# Substitutions in a nanobody against a plant leucine-rich repeat protein

The target is a leucine-rich repeat-containing N-terminal plant-type domain-containing protein from Pentapetalae, possibly just one domain of it: MPLNWSSPDCCHWEGVACGPNSRVTSLELPVRGLRGSISPSLGNLTYLSHLNLTRNWLSGNLPDVLLSRFTHLGILSSNKLFNERPLSLPLPFSIQVVDLSSNLFTQMIQTSFLKMASALVIFNVSYNFFSGPLHHLSAPVPHS

The starting binder was this 112-residue nanobody: EVQLVESGGGLVQAGGSLRLSCVASGINANLDHVAWYRQPPGNERDWVATIAEDILVYADSVKGRFTVSRDNAKNTLYLQMNSLEPEDTATYYCWDRDRQIWGQGTLVTVSS

Backbone model:
């Protein structure tokens, strides 16, 4: 995943879209057989607005800095991602779609995570291992 | 229909050990993405350990003391708990992510 994102040549790669100033705005790489961890350097894509990495073999910790780049769409479903810390950093105000489903997330989602996300249409965190009292988030809840 | 049944809970002294089992029964009762949770008395349920394919992940509070494992031939999830502390007192549940089902729980009481 660590690539030179400042090069205009990457705008011609399959699944990569750029804006008028040759900056990456969209990464659409579903079902590409991607392995390894997500590099925090993806957070350096300050114009990134749409990220779709669904159905790969990505593993490891989800970098906090990447979540700050979920300005419109963030789809990371069906990977092997986890989180070492609670999801607490607020998602950007403009975010419409977040899908973290079918991963290995274990740490709780705090209410601050969604505090600013007033434009959110889809929030899917099902099929994970979230901890904490998150009844309204697809975290598991025991029935007695 | 797949059902999960936990067993192996009981009363144990601090520093002791206990092994919990979670047996899945039913047609195609394989356990691929499974975890142990626990609910201390009067508290929220909390994550303990996950075994998913070949990946093992543990909560910080149990690392080095608890070991999760699985016997696919018996469709059974295990939790080996060593060096138990009074703070480990809880009802322990197994969870199957793919089927979204819980077991009924098994109570573990650790006395000082």
């Amino acid at each position: 995943m660590p690539l030179n994102w400042s090069s205009p040549d990457c705008c011609h790669w399959e699944g990569v879209a750029c804006g008028p100033n040759s900056r990456v705005t969209s990464l659409e790489l579903p079902v590409r057989g991607l392995r390894g961890s997500i590099s925090p350097s993806l957070g350096n894509l300050t114009y990134l607005s749409h990220l779709n990495l669904t159905r790969n073999w990505l593993s490891g910790n989800l970098p906090d800095v990447l979540l700050s780049r979920f300005t419109h769409l963030g789809i990371l479903s069906s990977n092997k991602l986890f989180n070492e810390r609670p999801l607490s950093l607020p998602l950007p105000f403009s975010i419409q779609v977040v899908d973290l489903s079918s991963n290995l997330f274990t740490q709780m989602i705090q209410t601050s995570f969604l505090k600013m996300a007033s434009a959110l249409v889809i929030f899917n965190v099902s099929y994970n291992f979230f901890s904490g009292p998150l009844h309204h988030l697809s975290a598991p809840v025991p029935h007695s | 229909e797949v059902q999960l049944v936990e067993s192996g809970g009981g009363l144990v002294q601090a520093g002791g050990s206990l092994r919990l089992s979670c047996v899945a029964s039913g047609i195609n009762a394989n356990l691929d993405h499974v975890a142990w949770y626990r609910q201390p008395p009067g508290n929220e349920r909390d994550w303990v350990a996950t075994i998913a394919e070949d990946i093992l992940v543990y909560a910080d509070s149990v690392k080095g003391r608890f070991t999760v494992s699985r016997d696919n031939a018996k469709n059974t999830l295990y939790l080996q708990m060593n060096s138990l502390e009074p703070e480990d007192t809880a009802t322990y549940y197994c969870w199957d992510r793919d089927r979204q089902i819980w077991g009924q729980g098994t109570l573990v009481t650790v006395s000082s």

The site lies in target loops and comprises Lys80, Phe82, Ser102 to Leu104, Thr106 and Tyr127 to Pro133. Initially, the binder's Ala35, Tyr37, Thr50, Trp95 and Arg97 gathered around target Phe129, while its CDR2 faced Lys80 and Leu104. Numbering runs sequentially along each chain, without an antibody numbering scheme.

All structures here were predicted, and every outcome came from comparing computed interfaces rather than from measurement. Each variant was built on, and judged against, the best design up to that point, called the working design.

## Ile55 to Leu

Binder Ile55, in CDR2, rested against target Lys80 and Leu104. Changing it to Leu was predicted to improve binding, and the substitution was kept.

Leu55 still touched Leu104 but met Phe82 in place of Lys80. Leucine branches farther from the backbone than isoleucine, which may have fitted this hydrophobic patch better.

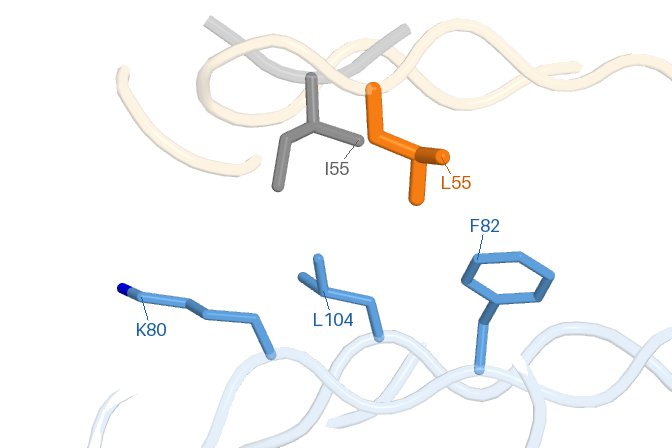
Ile55 to Leu near target Lys80, Phe82 and Leu104, with the old side chain gray, the new one orange and target residues blue. Throughout, dashed lines are the polar contacts of just the one model drawn; the text goes by what most predictions agree on, which may be fewer bonds.

## His33 to Phe and Val57 to Arg

The binder's His33, in CDR1, only grazed target Lys80, Leu104 and Phe129, and Val57, in CDR2, hardly reached Thr106. With Phe and Arg in their places, the modelled interface improved, and both joined the working design.

Phe33 settled against Leu104, and Arg57 against Phe82. The pose shifted: binder Trp47 exchanged its packing against target Ser131 for a backbone hydrogen bond, and binder Arg97 lost contact with Asn128. A nonpolar ring suits leucine, and arginine can lie along an aromatic face, so either substitution could have contributed.

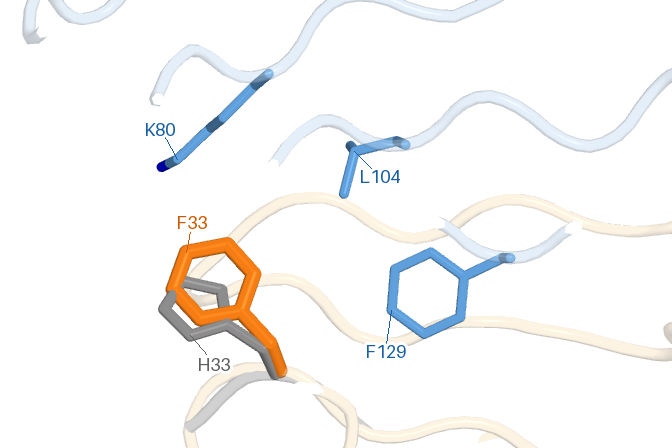
His33 to Phe near target Lys80, Leu104 and Phe129, with the old binder superposed on the new pose.

## Arg97 to Ile

In CDR3, the binder's Arg97 lay against target Ser102, Tyr127 and Phe129 and hydrogen-bonded to the backbone of Asn103. Substituting Ile was predicted to diminish binding greatly.

The variant could not be placed reliably on the target. Isoleucine has neither arginine's reach nor its hydrogen-bond donors, which probably mattered here.

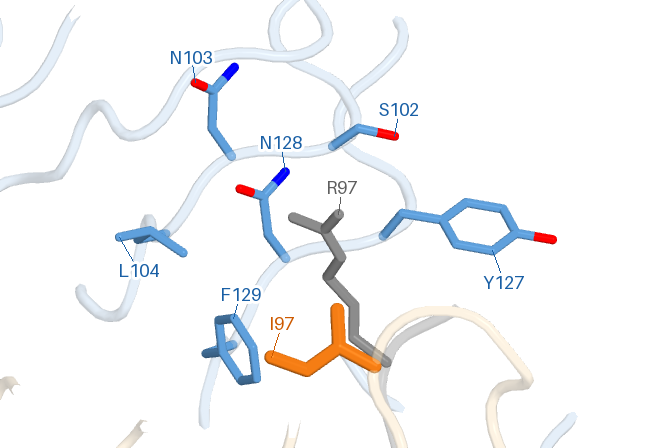
Arg97 to Ile, overlaid on the working design's pose beside target Ser102 to Leu104 and Tyr127 to Phe129.

## Arg99 to His and Gln100 to Gly

Of these two binder CDR3 residues, Arg99 had no consistent target contact, while Gln100 leaned on Tyr127. The variant with His99 and Gly100 was a poorer predicted binder and was dropped.

Neither new residue engaged the target steadily. Losing the Tyr127 contact is the simplest explanation, and glycine may also have loosened the loop, but an effect of His99 cannot be excluded.

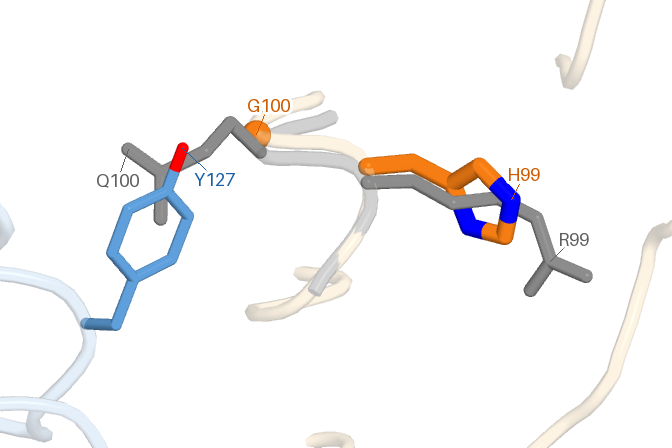
Arg99 to His and Gln100 to Gly, shown with target Tyr127.

## Val34 to Phe

Binder Val34, in CDR1, made only glancing contact with target Phe129. Replacing it with Phe left predicted binding about the same, so Val stayed.

The larger ring engaged Phe129 no more than valine had, suggesting that this side chain points away from the interface.

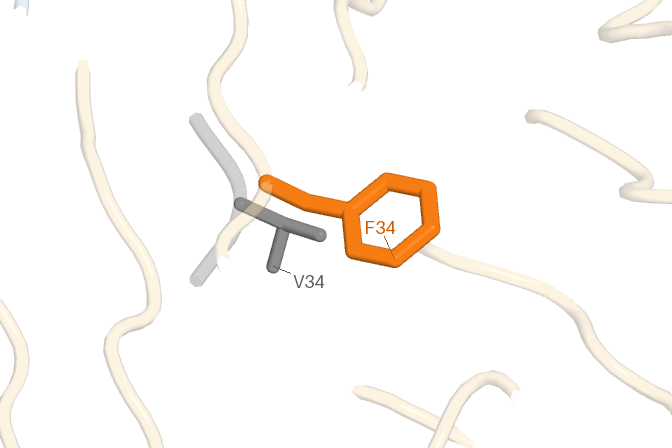
Val34 to Phe, with no target residue close enough to be drawn.

## Arg97 to Phe

Here Phe replaced the binder's Arg97, which contacted target Ser102, Tyr127 and Phe129 and bonded to the Asn103 backbone. This was expected to hurt badly.

No dependable pose emerged. An aromatic ring might seem a natural partner for Tyr127 and Phe129, but it is rigid and cannot supply the hydrogen bond, which may explain the result.

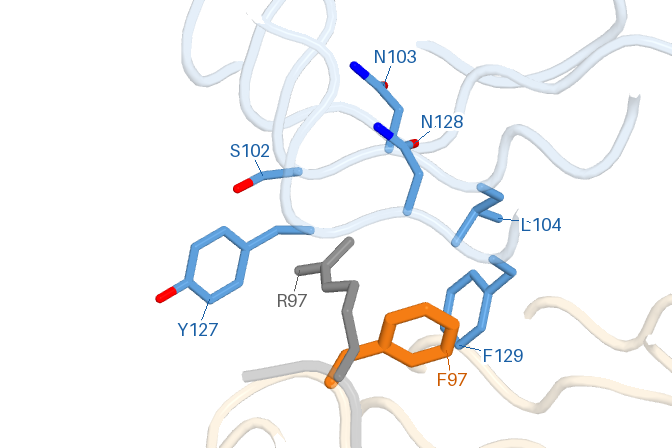
Arg97 to Phe, superposed on the working design's pose with target Ser102 to Leu104 and Tyr127 to Phe129.

## Ala35 to Leu and Ala52 to Ser

The binder's Ala35 (CDR1) sat against target Phe129, and Ala52 (CDR2) against Leu104. When they became Leu and Ser respectively, the modelled interface deteriorated sharply.

The binder's placement was too uncertain to read contacts from. Leu35 may have crowded the space that Phe129 occupied, or Ser52 may have put a hydroxyl against a nonpolar surface. Neither was tested alone.

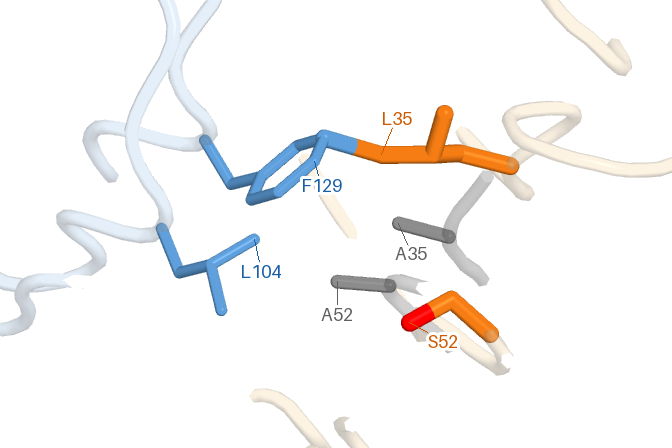
Ala35 to Leu and Ala52 to Ser, with target Leu104 and Phe129.

## Arg97 to Lys

Binder Arg97, spanning target Ser102, Asn103, Tyr127 and Phe129, was changed to the other long, positive residue, Lys. The substitution was predicted to impair binding.

In a shifted pose, Lys97 touched Tyr127, Asn128 and Phe129, but the Ser102 contact and the Asn103 hydrogen bond were gone. The loss was smaller than with Ile or Phe. Length and charge therefore seemed to do part of the job, with arginine's flat guanidinium group probably needed to bridge both target loops.

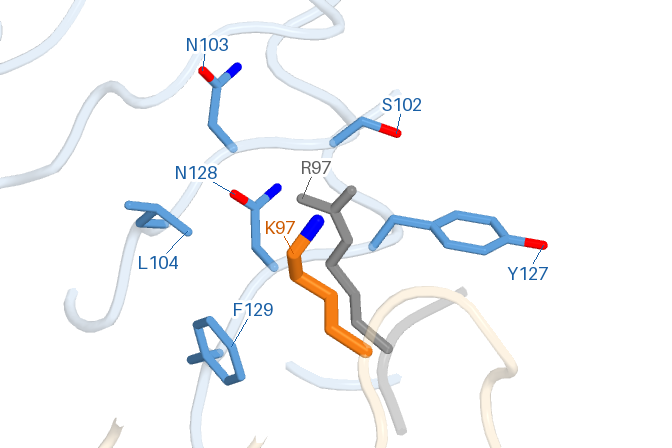
Arg97 to Lys among target Ser102 to Leu104 and Tyr127 to Phe129.

## Val34 to Leu

The binder's Val34, only marginally in touch with target Phe129, was next changed to Leu. The modelled interface was essentially unchanged, and the working design kept Val.

Leu34 likewise just brushed Phe129. As with Phe, extra hydrophobic bulk here apparently offered the target nothing.

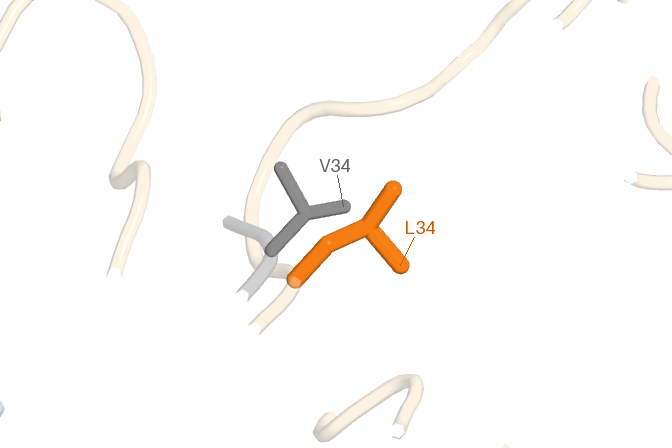
Val34 to Leu, with no target residue near enough to appear.

## Phe33 to His and Gln100 to Gly

Binder Phe33 lay against target Leu104, and Gln100 against Tyr127. Restoring His33 while introducing Gly100 gave a much poorer predicted binder.

His33 only skimmed Leu104 and Phe129, and Gly100 had no steady contact. As the pose moved, the binder's Ala52 lost Leu104 and its Arg97 lost Ser102. Binder Trp47 went back from hydrogen bonding to packing against Ser131, and Leu55 gained contact with Phe82. The drop exceeded that of the earlier Gly100 variant, which suggests that Phe33 helped seat the binder, though neither comparison isolated it.

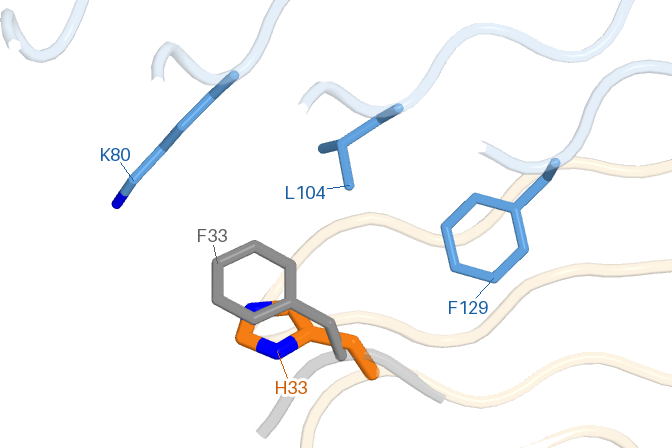
Phe33 to His beside target Lys80, Leu104 and Phe129.

## Arg97 to Asn

Asn was tried in place of binder Arg97, the residue linking the target's Asn103 backbone to Ser102, Tyr127 and Phe129. Predicted binding diminished steeply.

The prediction gave no trustworthy arrangement of the complex. Asparagine can donate hydrogen bonds, but it is uncharged and probably too short to reach the same partners.

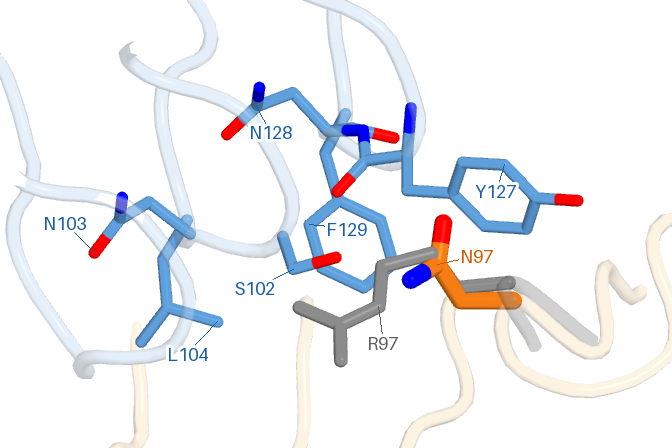
Arg97 to Asn, laid onto the working design's pose near target Ser102 to Leu104 and Tyr127 to Phe129.

## Trp95 to Phe and Asp98 to Glu

In the binder's CDR3, Trp95 contacted target Asn128 and Phe129, while Asp98 scarcely touched Tyr127. Changing them to Phe and Glu was predicted to boost binding, and both were carried forward.

Phe95 retained only the Phe129 contact, and Glu98 stayed at the fringe of Tyr127. The visible gain was at binder Arg97, which recovered Asn128 and added a hydrogen bond to the Tyr127 backbone. The smaller ring may have let Arg97 settle closer, although Glu98 could also have adjusted the loop.

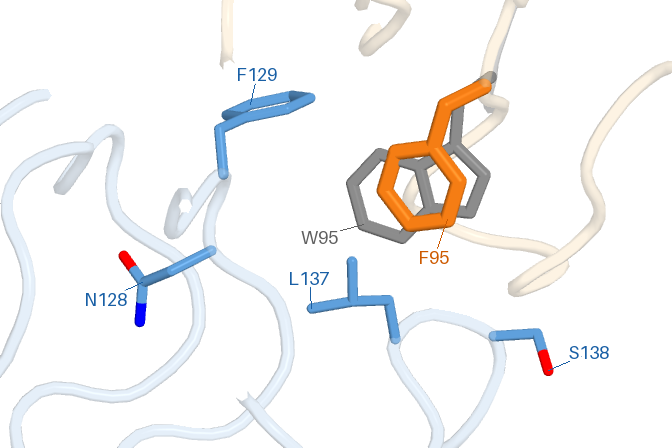
Trp95 to Phe, with target Asn128, Phe129, Leu137 and Ser138.

## Phe95 to Tyr

Binder Phe95, resting on target Phe129, was changed to Tyr. This was expected neither to help nor to hurt appreciably, and Phe was retained.

Tyr95 preserved the Phe129 contact, so the added hydroxyl seemed tolerated. Binder Gln100 gained a hydrogen bond to Tyr127, but the contacts do not explain why that brought no benefit.

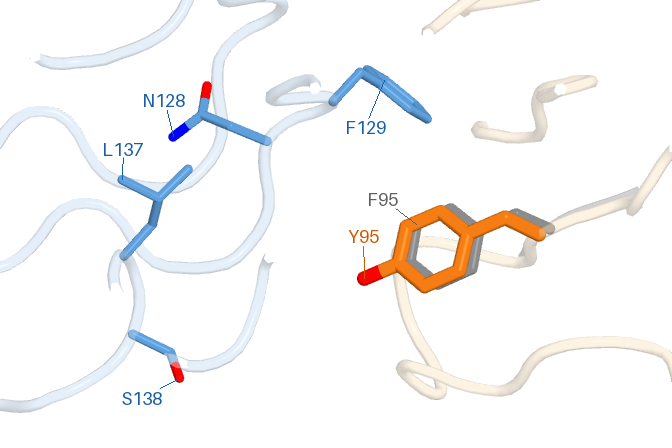
Phe95 to Tyr near target Asn128, Phe129, Leu137 and Ser138.

## Val34 to Ser and Arg97 to Leu

Binder Val34 had little contact with target Phe129. Arg97 by now touched Ser102 and Tyr127 to Phe129, and hydrogen-bonded to the backbones of Asn103 and Tyr127. With Ser34 and Leu97, predicted binding was severely impaired.

No convincing pose was found. Leu97 is the likelier cause, since every single substitution of Arg97 had been predicted to hurt. However, position 34 had only been tested with hydrophobic residues, so serine may have contributed.

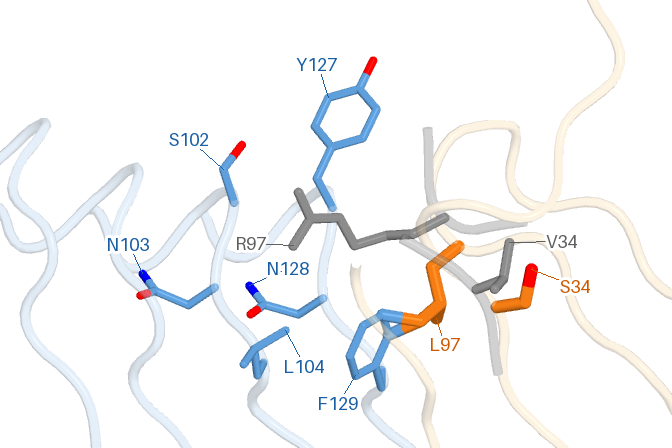
Val34 to Ser and Arg97 to Leu, shown with target Ser102 to Leu104 and Tyr127 to Phe129.

## Arg57 to Tyr and Gln100 to Gly

The binder's Arg57 lay along target Phe82, and its Gln100 against Tyr127. Exchanging them for Tyr and Gly made the modelled interface deteriorate drastically.

The binder's position became uncertain, leaving no contacts to interpret. Gly100 had not cost the pose in earlier variants, so Tyr57 may have been a poor fit beside Phe82, or the two changes may have compounded.

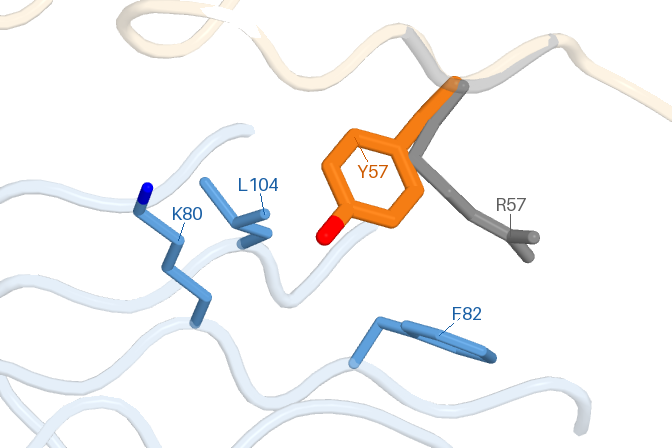
Arg57 to Tyr, overlaid on the working design's pose with target Lys80, Phe82 and Leu104.

## The final design and what the target favors

The best design overall carried His33 to Phe, Ile55 to Leu, Val57 to Arg, Trp95 to Phe and Asp98 to Glu. It was a far better predicted binder than the start, with a confidently modelled interface.

Its sequence was: EVQLVESGGGLVQAGGSLRLSCVASGINANLDFVAWYRQPPGNERDWVATIAEDLLRYADSVKGRFTVSRDNAKNTLYLQMNSLEPEDTATYYCFDRERQIWGQGTLVTVSS

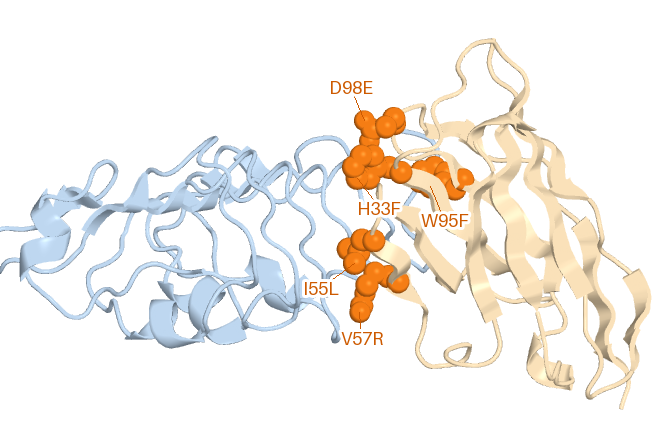
The whole final complex, with the target pale blue, the binder pale orange and side chains that differ from the start as orange spheres.

Above all, the predictions favored Arg at binder position 97, where it bridged two target loops through the Asn103 and Tyr127 backbones. Lys was a partial substitute at best, and hydrophobic or short residues fared much worse. Around target Phe129, the favored arrangement was small Ala35 alongside Tyr37 and Thr50, with Phe or Tyr at 95.

At the target's Lys80, Phe82 and Leu104 patch, the predictions favored binder Leu55, which contacted Lys80 in the final model, and the pairing of Phe33 with Arg57. Arg57 lay against Phe82, though Phe33 was not among the final model's main contacts. Binder Ala52 covered Leu104, and Glu53 formed a salt bridge with Lys80. The binder's framework residues Tyr37, Glu44, Arg45 and Trp47 held target Phe129 to Pro133, largely through backbone hydrogen bonds. They were never varied, and neither were Thr50 and Glu53.

The predictions also favored keeping binder Gln100 against Tyr127, since every variant with Gly there did worse, though always alongside another substitution. They argued against combining a bulkier residue at 35 with a polar one at 52, and gave no reason to enlarge Val34.